Q: The target is replication factor A protein 3 from Cafeteria roenbergensis, possibly just one domain of it: MAASGASSGDAAMPAVPRVNGAMLAGHQGKLVTLVGKITSVSGSTLTLEASDSESVTVHLLSDSALASGERPTDFVEIIGMVAEDGSVREQLAAFLPTGGTPFDLATYNEVVCLAADKFAPLFRD

The starting nanobody, numbered sequentially rather than by an antibody scheme, is: EVQLVESGGGLVQTGDSLRLSCAASGSFSSFDAMAWFRQAPGKQRELVARVKADGTTYYADFAKVRFTISRDTAKQTVYLQMSSLRPEDTAVYYCAVATGYALYWGQGTQVTVSS

Folding the sequences together gives this model.
Amino acid sequence: MAASGASSGDAAMPAVPRVNGAMLAGHQGKLVTLVGKITSVSGSTLTLEASDSESVTVHLLSDSALASGERPTDFVEIIGMVAEDGSVREQLAAFLPTGGTPFDLATYNEVVCLAADKFAPLFRD
Amino acid sequence: EVQLVESGGGLVQTGDSLRLSCAASGSFSSFDAMAWFRQAPGKQRELVARVKADGTTYYADFAKVRFTISRDTAKQTVYLQMSSLRPEDTAVYYCAVATGYALYWGQGTQVTVSS
């Protein structure tokens, strides 16, 4: 899990911000961290259900483990570059450990939205 | 849980070479991929190079000729050999690792190339 970039003395946005699908249009040409559920794989592309339920097209690396028919889970974390058409080009990825239960995308999305509102360092207990 | 420590940065002159190291520590069985990213002041972070567990490498266009990524699996270390350095290579260089379960970032090492 990439927790870097959050610091109390820094008001700047994280260098590789965690985003949902709706935020992609605001990050064209930038590197982001995207979490979601794989819904389909077709050739070198993958459709991801982002944490806000938006459908995102991901262009995979030619040797991407995400394209495998035998994945340990459908939940993934992707560092990728946002293209002008709103798709994401994979740079680095990992499968999220789920322990047999689905990853809670809705709760994750609430965290993403709080970070975007710049209240992330003051999360309520 | 993995901790990444980058080293080897510093102030160098145009044309110099420099080797960055990223040492991984913690409890893990193997890495799926290890990568270097960089971030220049006022710019966004960008991929420099990536190496997978099977040795497959990828380089950004700016790095293809001048930079070489390699790994030492016995030491759990990834290297970035940089040659013919230019002022535009000035940046903080970050190590990143995919373990199959998570993505980890190092804290970065500064490279400054003067003319």

A: Every structure and outcome here comes from computation, not from a laboratory measurement.

Q: What's the predicted effect of A102V on binding?

A: Strongly negative. Ala102, in the binder's CDR3, only grazes target Ala94 and Phe95, and with valine there the complex can no longer be modelled with confidence. A branched side chain may be too bulky for this spot. The starting design remains the baseline.

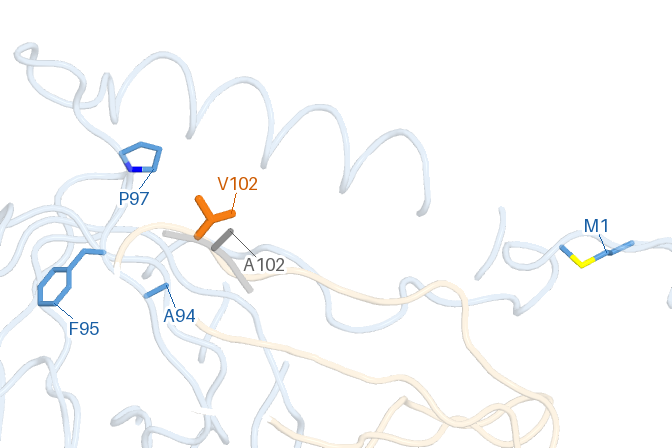
A102V near target Ala94, Phe95 and Pro97, with the old side chain gray, the new one orange and the target's residues blue. Throughout, dashed lines are the polar contacts of just the one model drawn; the text follows the consensus of the predictions, so the two can differ.

Q: If we introduce Y101V and L103I together, should we expect the binder to improve?

A: Yes, improvement is expected. In CDR3, Tyr101 merely skims the target from Ala94 to Pro97, whereas valine settles against Pro97. Ile103 keeps the leucine's contacts with target Glu77, Ile79, Leu92, Ala93 and Ala94. Compact, branched side chains may suit this largely nonpolar surface, though the credit can't be divided between the swaps. Both enter the baseline.

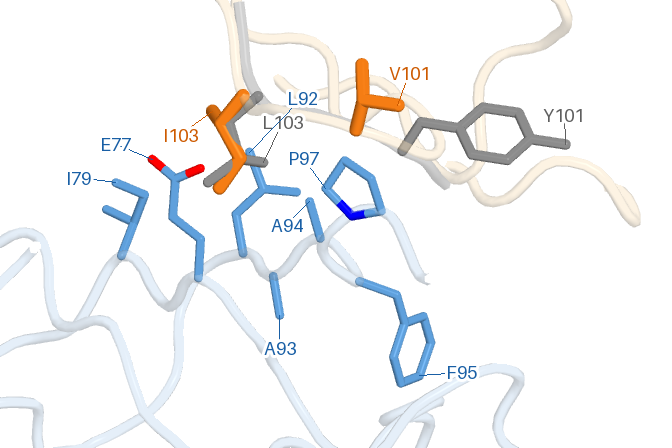
Y101V and L103I with target Glu77, Ile79, Leu92, Ala93, Ala94 and Pro97.

Q: Would you label I103M a gain, a loss or neutral for binding?

A: A predicted loss. Methionine reaches the same target residues as isoleucine, so the contacts don't explain it. Its more flexible chain may cost more to hold in place. Ile103 stays.

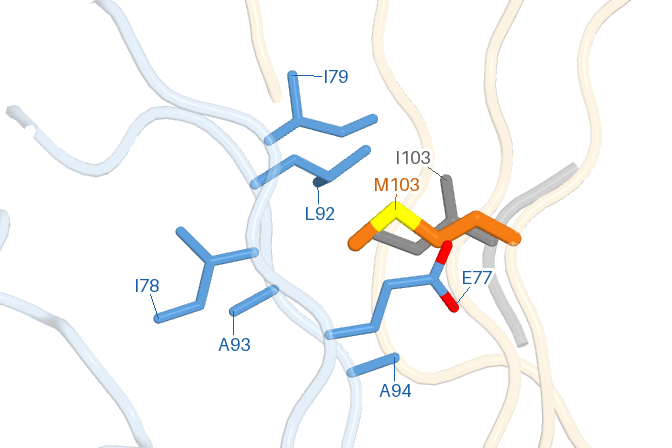
I103M among target Glu77, Ile79, Leu92, Ala93 and Ala94.

Q: Do K52S and T99S bring about stronger binding than the baseline's?

A: No, predicted binding is about the same. Lys52 in CDR2 lies against target Asp63 and hydrogen-bonds to its backbone, while the shorter serine hardly reaches it. In CDR3, Thr99 brushes target Ala94, and serine brushes Phe95 as well. The lysine's bond seems dispensable here, unless the swaps offset each other. Neither is kept.

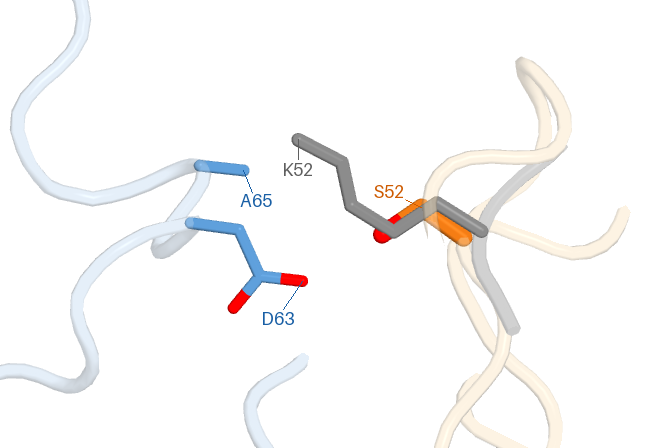
K52S near target Asp63 and Ala65.

Q: What's the predicted effect of A33L with A102S?

A: Strongly negative. Ala33 in CDR1 lightly touches target Leu92, and binder Ala102 sits at the edge of target Glu77 and Ala94. After the swaps, no reliable binding arrangement emerges. Both add bulk, so crowding is plausible, but either could be responsible. The baseline holds.

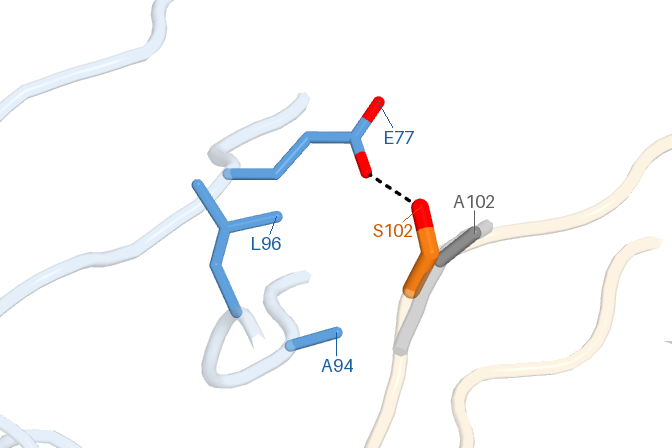
A102S beside target Glu77, Ala94 and Leu96.

Q: If we introduce A33V, should we expect an improvement?

A: No, expect no meaningful change. Valine makes firmer contact with target Leu92 than alanine does, but binder Arg50 loses its own contact with that leucine. One contact appears to be traded for another, and Ala33 stays.

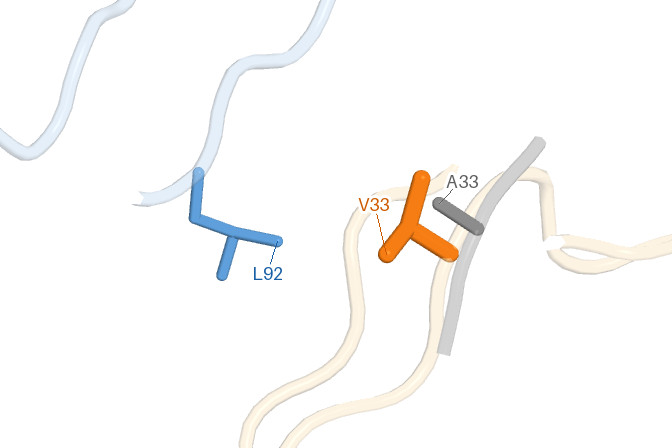
A33V next to target Leu92.

Q: Is R50T a gain, a loss or neutral?

A: A large predicted loss. Arg50 in CDR2 rests against target Leu61 and Leu92, forms a salt bridge with Asp63 and hydrogen-bonds to the backbone of Gln91. With threonine, the binder's placement becomes uncertain. A short, uncharged side chain presumably can't replace arginine's combination of reach and positive charge. The swap is dropped.

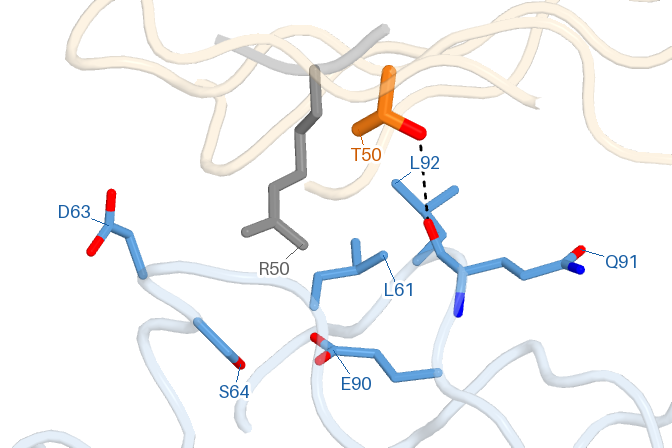
R50T with target Leu61, Asp63, Gln91 and Leu92.

Q: Does G100I bring about stronger binding?

A: No, binding is predicted to weaken. Gly100 in CDR3 just grazes target Phe95. Isoleucine extends that faint contact to Leu96 and Pro97 without nestling against any of them, and binder Arg50 loses its contact with target Leu61. The loop may depend on glycine's backbone freedom. Gly100 is retained.

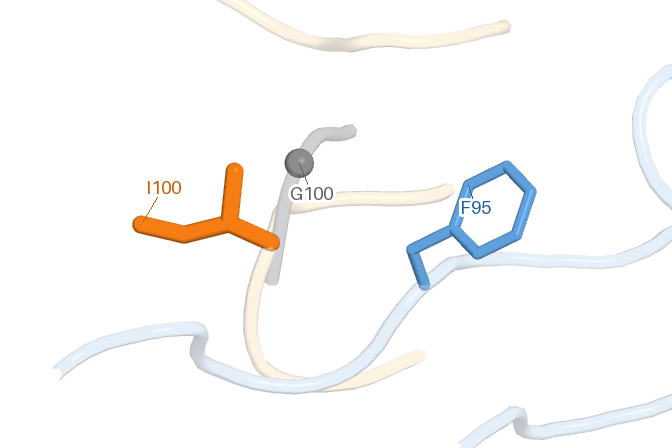
G100I near target Phe95.

Q: What's the predicted effect of Y58F with I103N?

A: Neutral. In CDR2, phenylalanine leans on target Leu61 just as Tyr58 does. Binder Asn103 stays against target Glu77 and Ile79 and gives up Leu92, Ala93 and Ala94, but it forms hydrogen bonds with Glu77, including to its backbone. Polar bonding may make up for the lost nonpolar contact, though this trial can't separate the swaps. Neither is adopted.

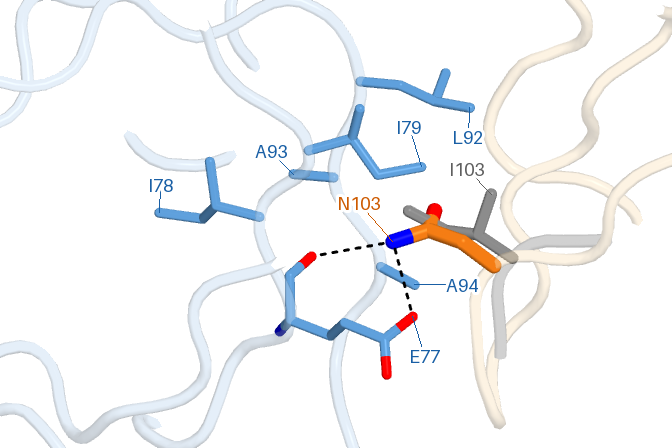
I103N with target Glu77, Ile79, Leu92, Ala93 and Ala94.

Q: Should we expect T57V to improve the binder?

A: No, expect essentially no change. Neither threonine nor valine at this CDR2 position makes lasting contact with the target, so exchanging a hydroxyl for a methyl probably has little to act on. Thr57 stays.

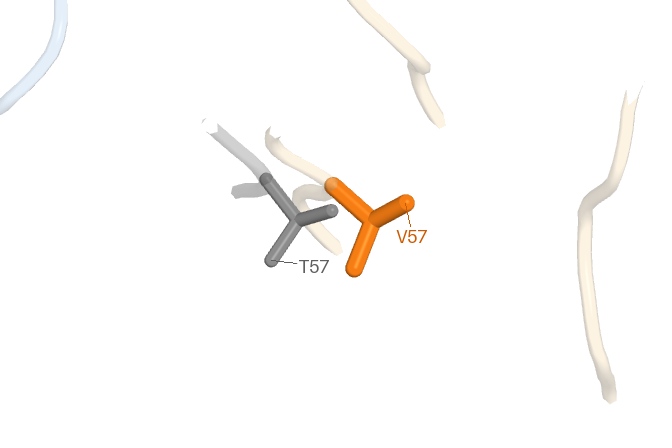
T57V, with no target residue close enough to be drawn.

Q: How would you label R50W with Y58W: gain, loss or neutral?

A: A large predicted loss. Binder Arg50 and Tyr58 both contact target Leu61, and the two-tryptophan variant has no dependable modelled position on the target. Removing the arginine's salt bridge to target Asp63 could be enough, given the threonine result, but the bulky rings may also crowd each other. Both swaps are discarded.

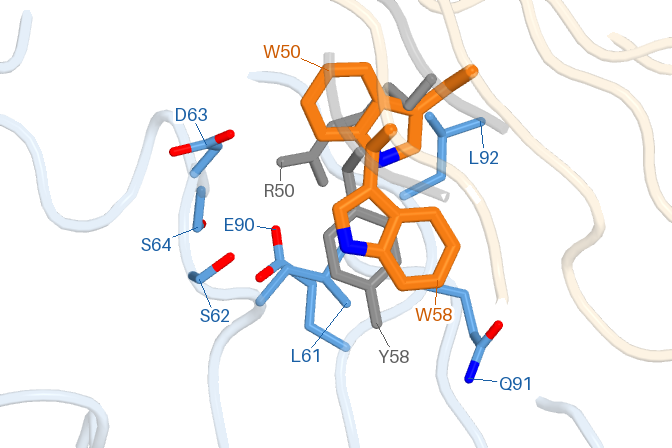
R50W and Y58W around target Leu61, Asp63, Gln91 and Leu92.

Q: Does T99W give stronger binding than the baseline?

A: No, predicted binding weakens sharply. Binder Thr99 has only a glancing contact with target Ala94, and with tryptophan the modelled complex becomes unreliable. Losing so little contact hardly explains that. Since serine is tolerated in the earlier pair, the large ring may be disturbing CDR3's shape. Thr99 remains.

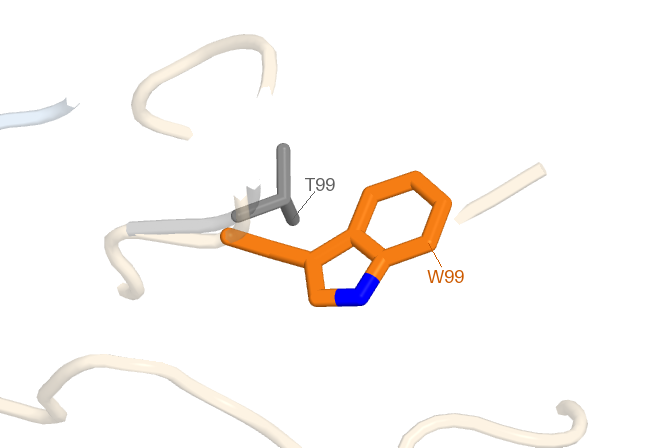
T99W, with no target residue near enough to appear.

Q: What's the predicted effect of A33V with A98I?

A: Strongly negative. Ala98 in CDR3 sits against target Leu92, which binder Ala33 also skims, and the variant yields no trustworthy complex. A33V alone is neutral on this baseline, so suspicion falls on the isoleucine, which may overfill the space by itself or together with the valine. Both alanines stay.

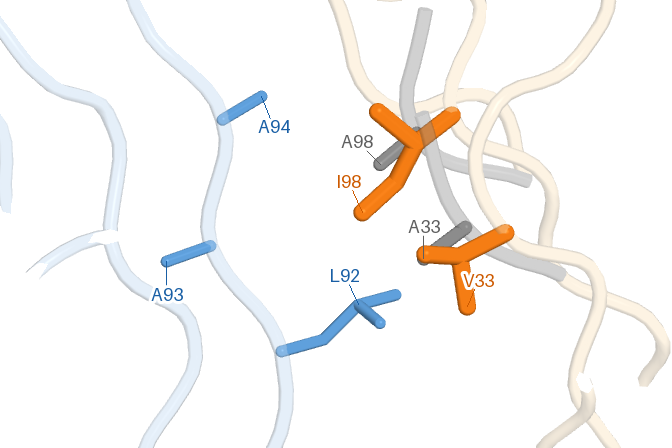
A33V and A98I by target Leu92, Ala93 and Ala94.

Q: If we introduce A102G, should we expect the binder to improve?

A: Yes, a large improvement is expected. Like the alanine, Gly102 only brushes target Glu77 and Ala94, and now Leu96 too. The notable change is next door: the backbone of binder Ile103 gains a hydrogen bond to target Glu77, although binder Val101 loses its contact with target Pro97. Removing the side chain probably lets the loop bend or lie closer, which also fits the poor results with valine and, less directly, serine. A102G joins the baseline.

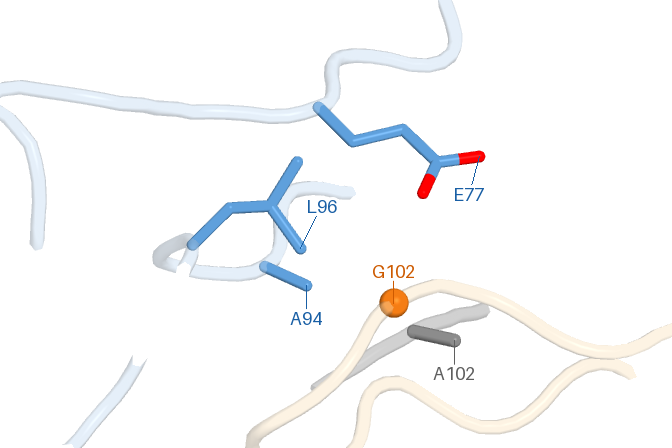
A102G beside target Glu77, Ala94 and Leu96.

Q: Is A98V a gain, a loss or neutral?

A: Neutral, as predicted binding goes. Valine keeps the alanine's contacts with target Leu92 and Ala94. Elsewhere, binder Arg50 loses its hydrogen bond to the target's Gln91 backbone, and binder Thr56 loses touch with target Asp63. The site seems to accept a little more bulk without rewarding it, so Ala98 stays.

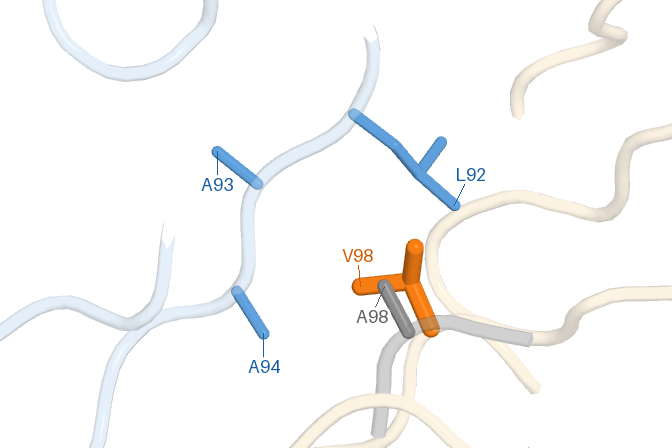
A98V against target Leu92, Ala93 and Ala94.

Q: Does Y58L bring about stronger binding?

A: Yes, stronger binding is predicted. Leucine takes over the tyrosine's contact with target Leu61. Binder Lys52 gains a salt bridge to target Asp63, and binder Val101 returns to target Pro97. In exchange, binder Phe37 and Arg50 lose their contacts with target Gln91, and binder Thr56 leaves Asp63. The smaller nonpolar side chain may let the binder settle in a more favorable position. Y58L is carried into the baseline.

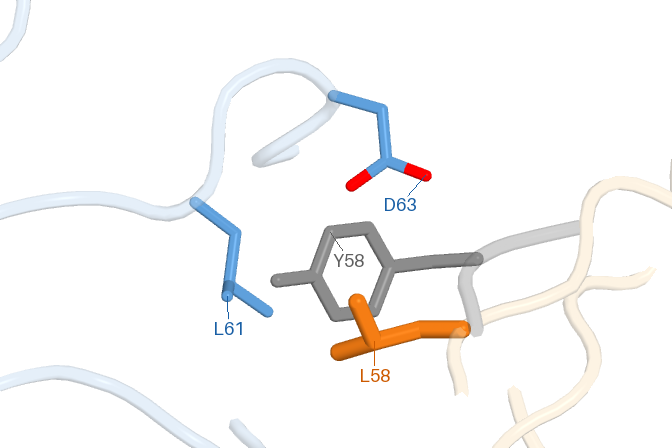
Y58L near target Leu61 and Asp63.

Q: What's the predicted effect of A98Y?

A: Strongly negative. Binder Ala98 fits against target Leu92 and Ala94, whereas the tyrosine variant can't be placed on the target with any certainty. A space that takes valine but apparently not isoleucine is probably far too small for a ring. The baseline is unchanged.

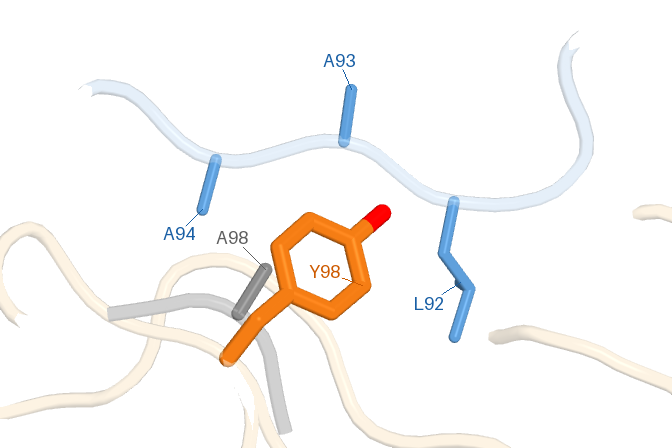
A98Y with target Leu92, Ala93 and Ala94.

Q: If we introduce R50I, should we expect an improvement?

A: No, expect a decline. Binder Arg50 pairs with target Asp63 and lies against Leu92, while isoleucine only skims Leu61 and Gln91. Binder Lys52 also loses its salt bridge and close fit with Asp63, gaining a hydrogen bond to the target's Ser62 backbone. With both charge pairs gone, nonpolar bulk appears to be a poor substitute. Arg50 is kept.

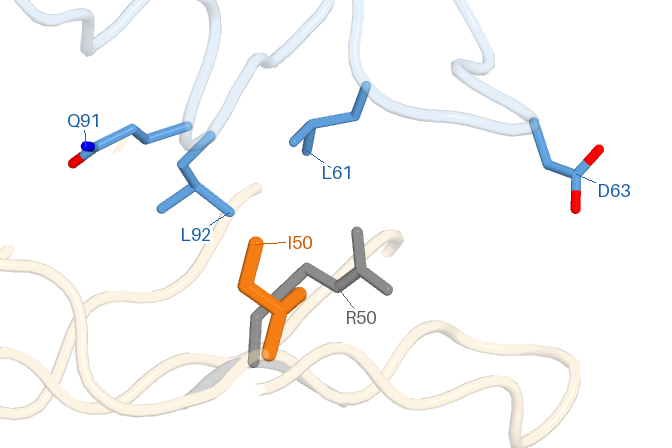
R50I with target Leu61, Asp63, Gln91 and Leu92.

Q: Would you label A98K a gain, a loss or neutral?

A: A large predicted loss. Lysine trades the alanine's contacts with target Leu92 and Ala94 for contact with Ala93 and a hydrogen bond to its backbone. Binder Ala35 also loses target Leu92, while binder Arg45 picks up target Ala15. A long, charged side chain probably pushes this snug nonpolar patch apart, and the new bond doesn't compensate. Ala98 stays.

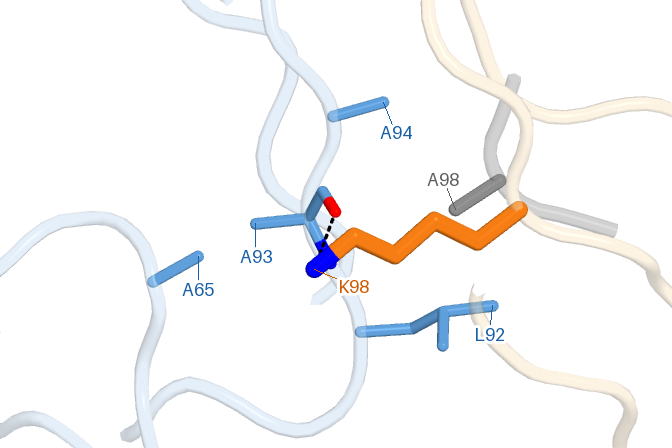
A98K near target Leu92, Ala93 and Ala94.

Q: Which design comes out best overall?

A: The one carrying Y58L, Y101V, A102G and L103I. It is predicted to bind far better than the start, with a confidently modelled interface: EVQLVESGGGLVQTGDSLRLSCAASGSFSSFDAMAWFRQAPGKQRELVARVKADGTTLYADFAKVRFTISRDTAKQTVYLQMSSLRPEDTAVYYCAVATGVGIYWGQGTQVTVSS

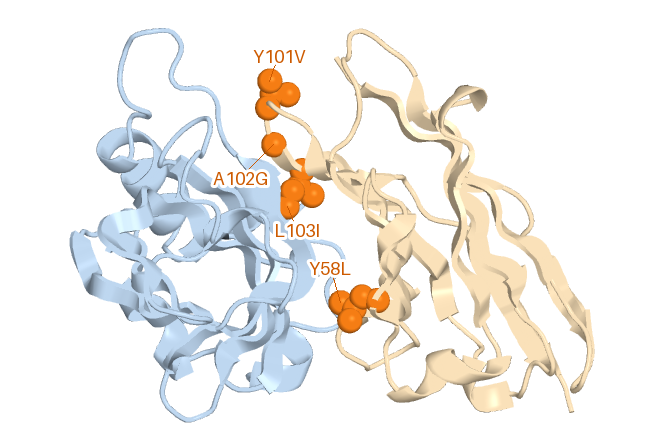
The whole final complex, with the target pale blue, the binder pale orange and the side chains that differ from the start as orange spheres.

Q: What does this target want from a binder?

A: The predictions favor a close, mostly nonpolar fit over the target's strands at Ile79 and Leu92 to Ala94, with polar anchors at Glu77 and Asp63.

In the binder's CDR3, they favor a small residue at 98, glycine at 100 and 102, and Val101 with Ile103, a pair whose benefit is seen only jointly. The valine meets target Pro97, while the isoleucine covers the nonpolar patch and bonds to target Glu77 through its backbone. In CDR2, they favor the long, positive Arg50 opposite target Asp63 and leucine at 58 against target Leu61. Binder Lys52 also pairs with Asp63, though it looks replaceable on an earlier baseline.

Binder Ala35, Phe37, Gln44, Arg45, Leu47 and Trp105 complete the interface, reaching target Val16, Lys30, Leu31, Ile79, Gln91 and Leu92. No trial varies them, so their preferences are unknown.

The predictions argue against replacing Arg50, going larger than valine at 98, adding bulk at 100 or 102, and using tryptophan at 99 or methionine at 103. A light contact doesn't imply spare room: the largest single-swap gain in predicted binding comes from taking a side chain away.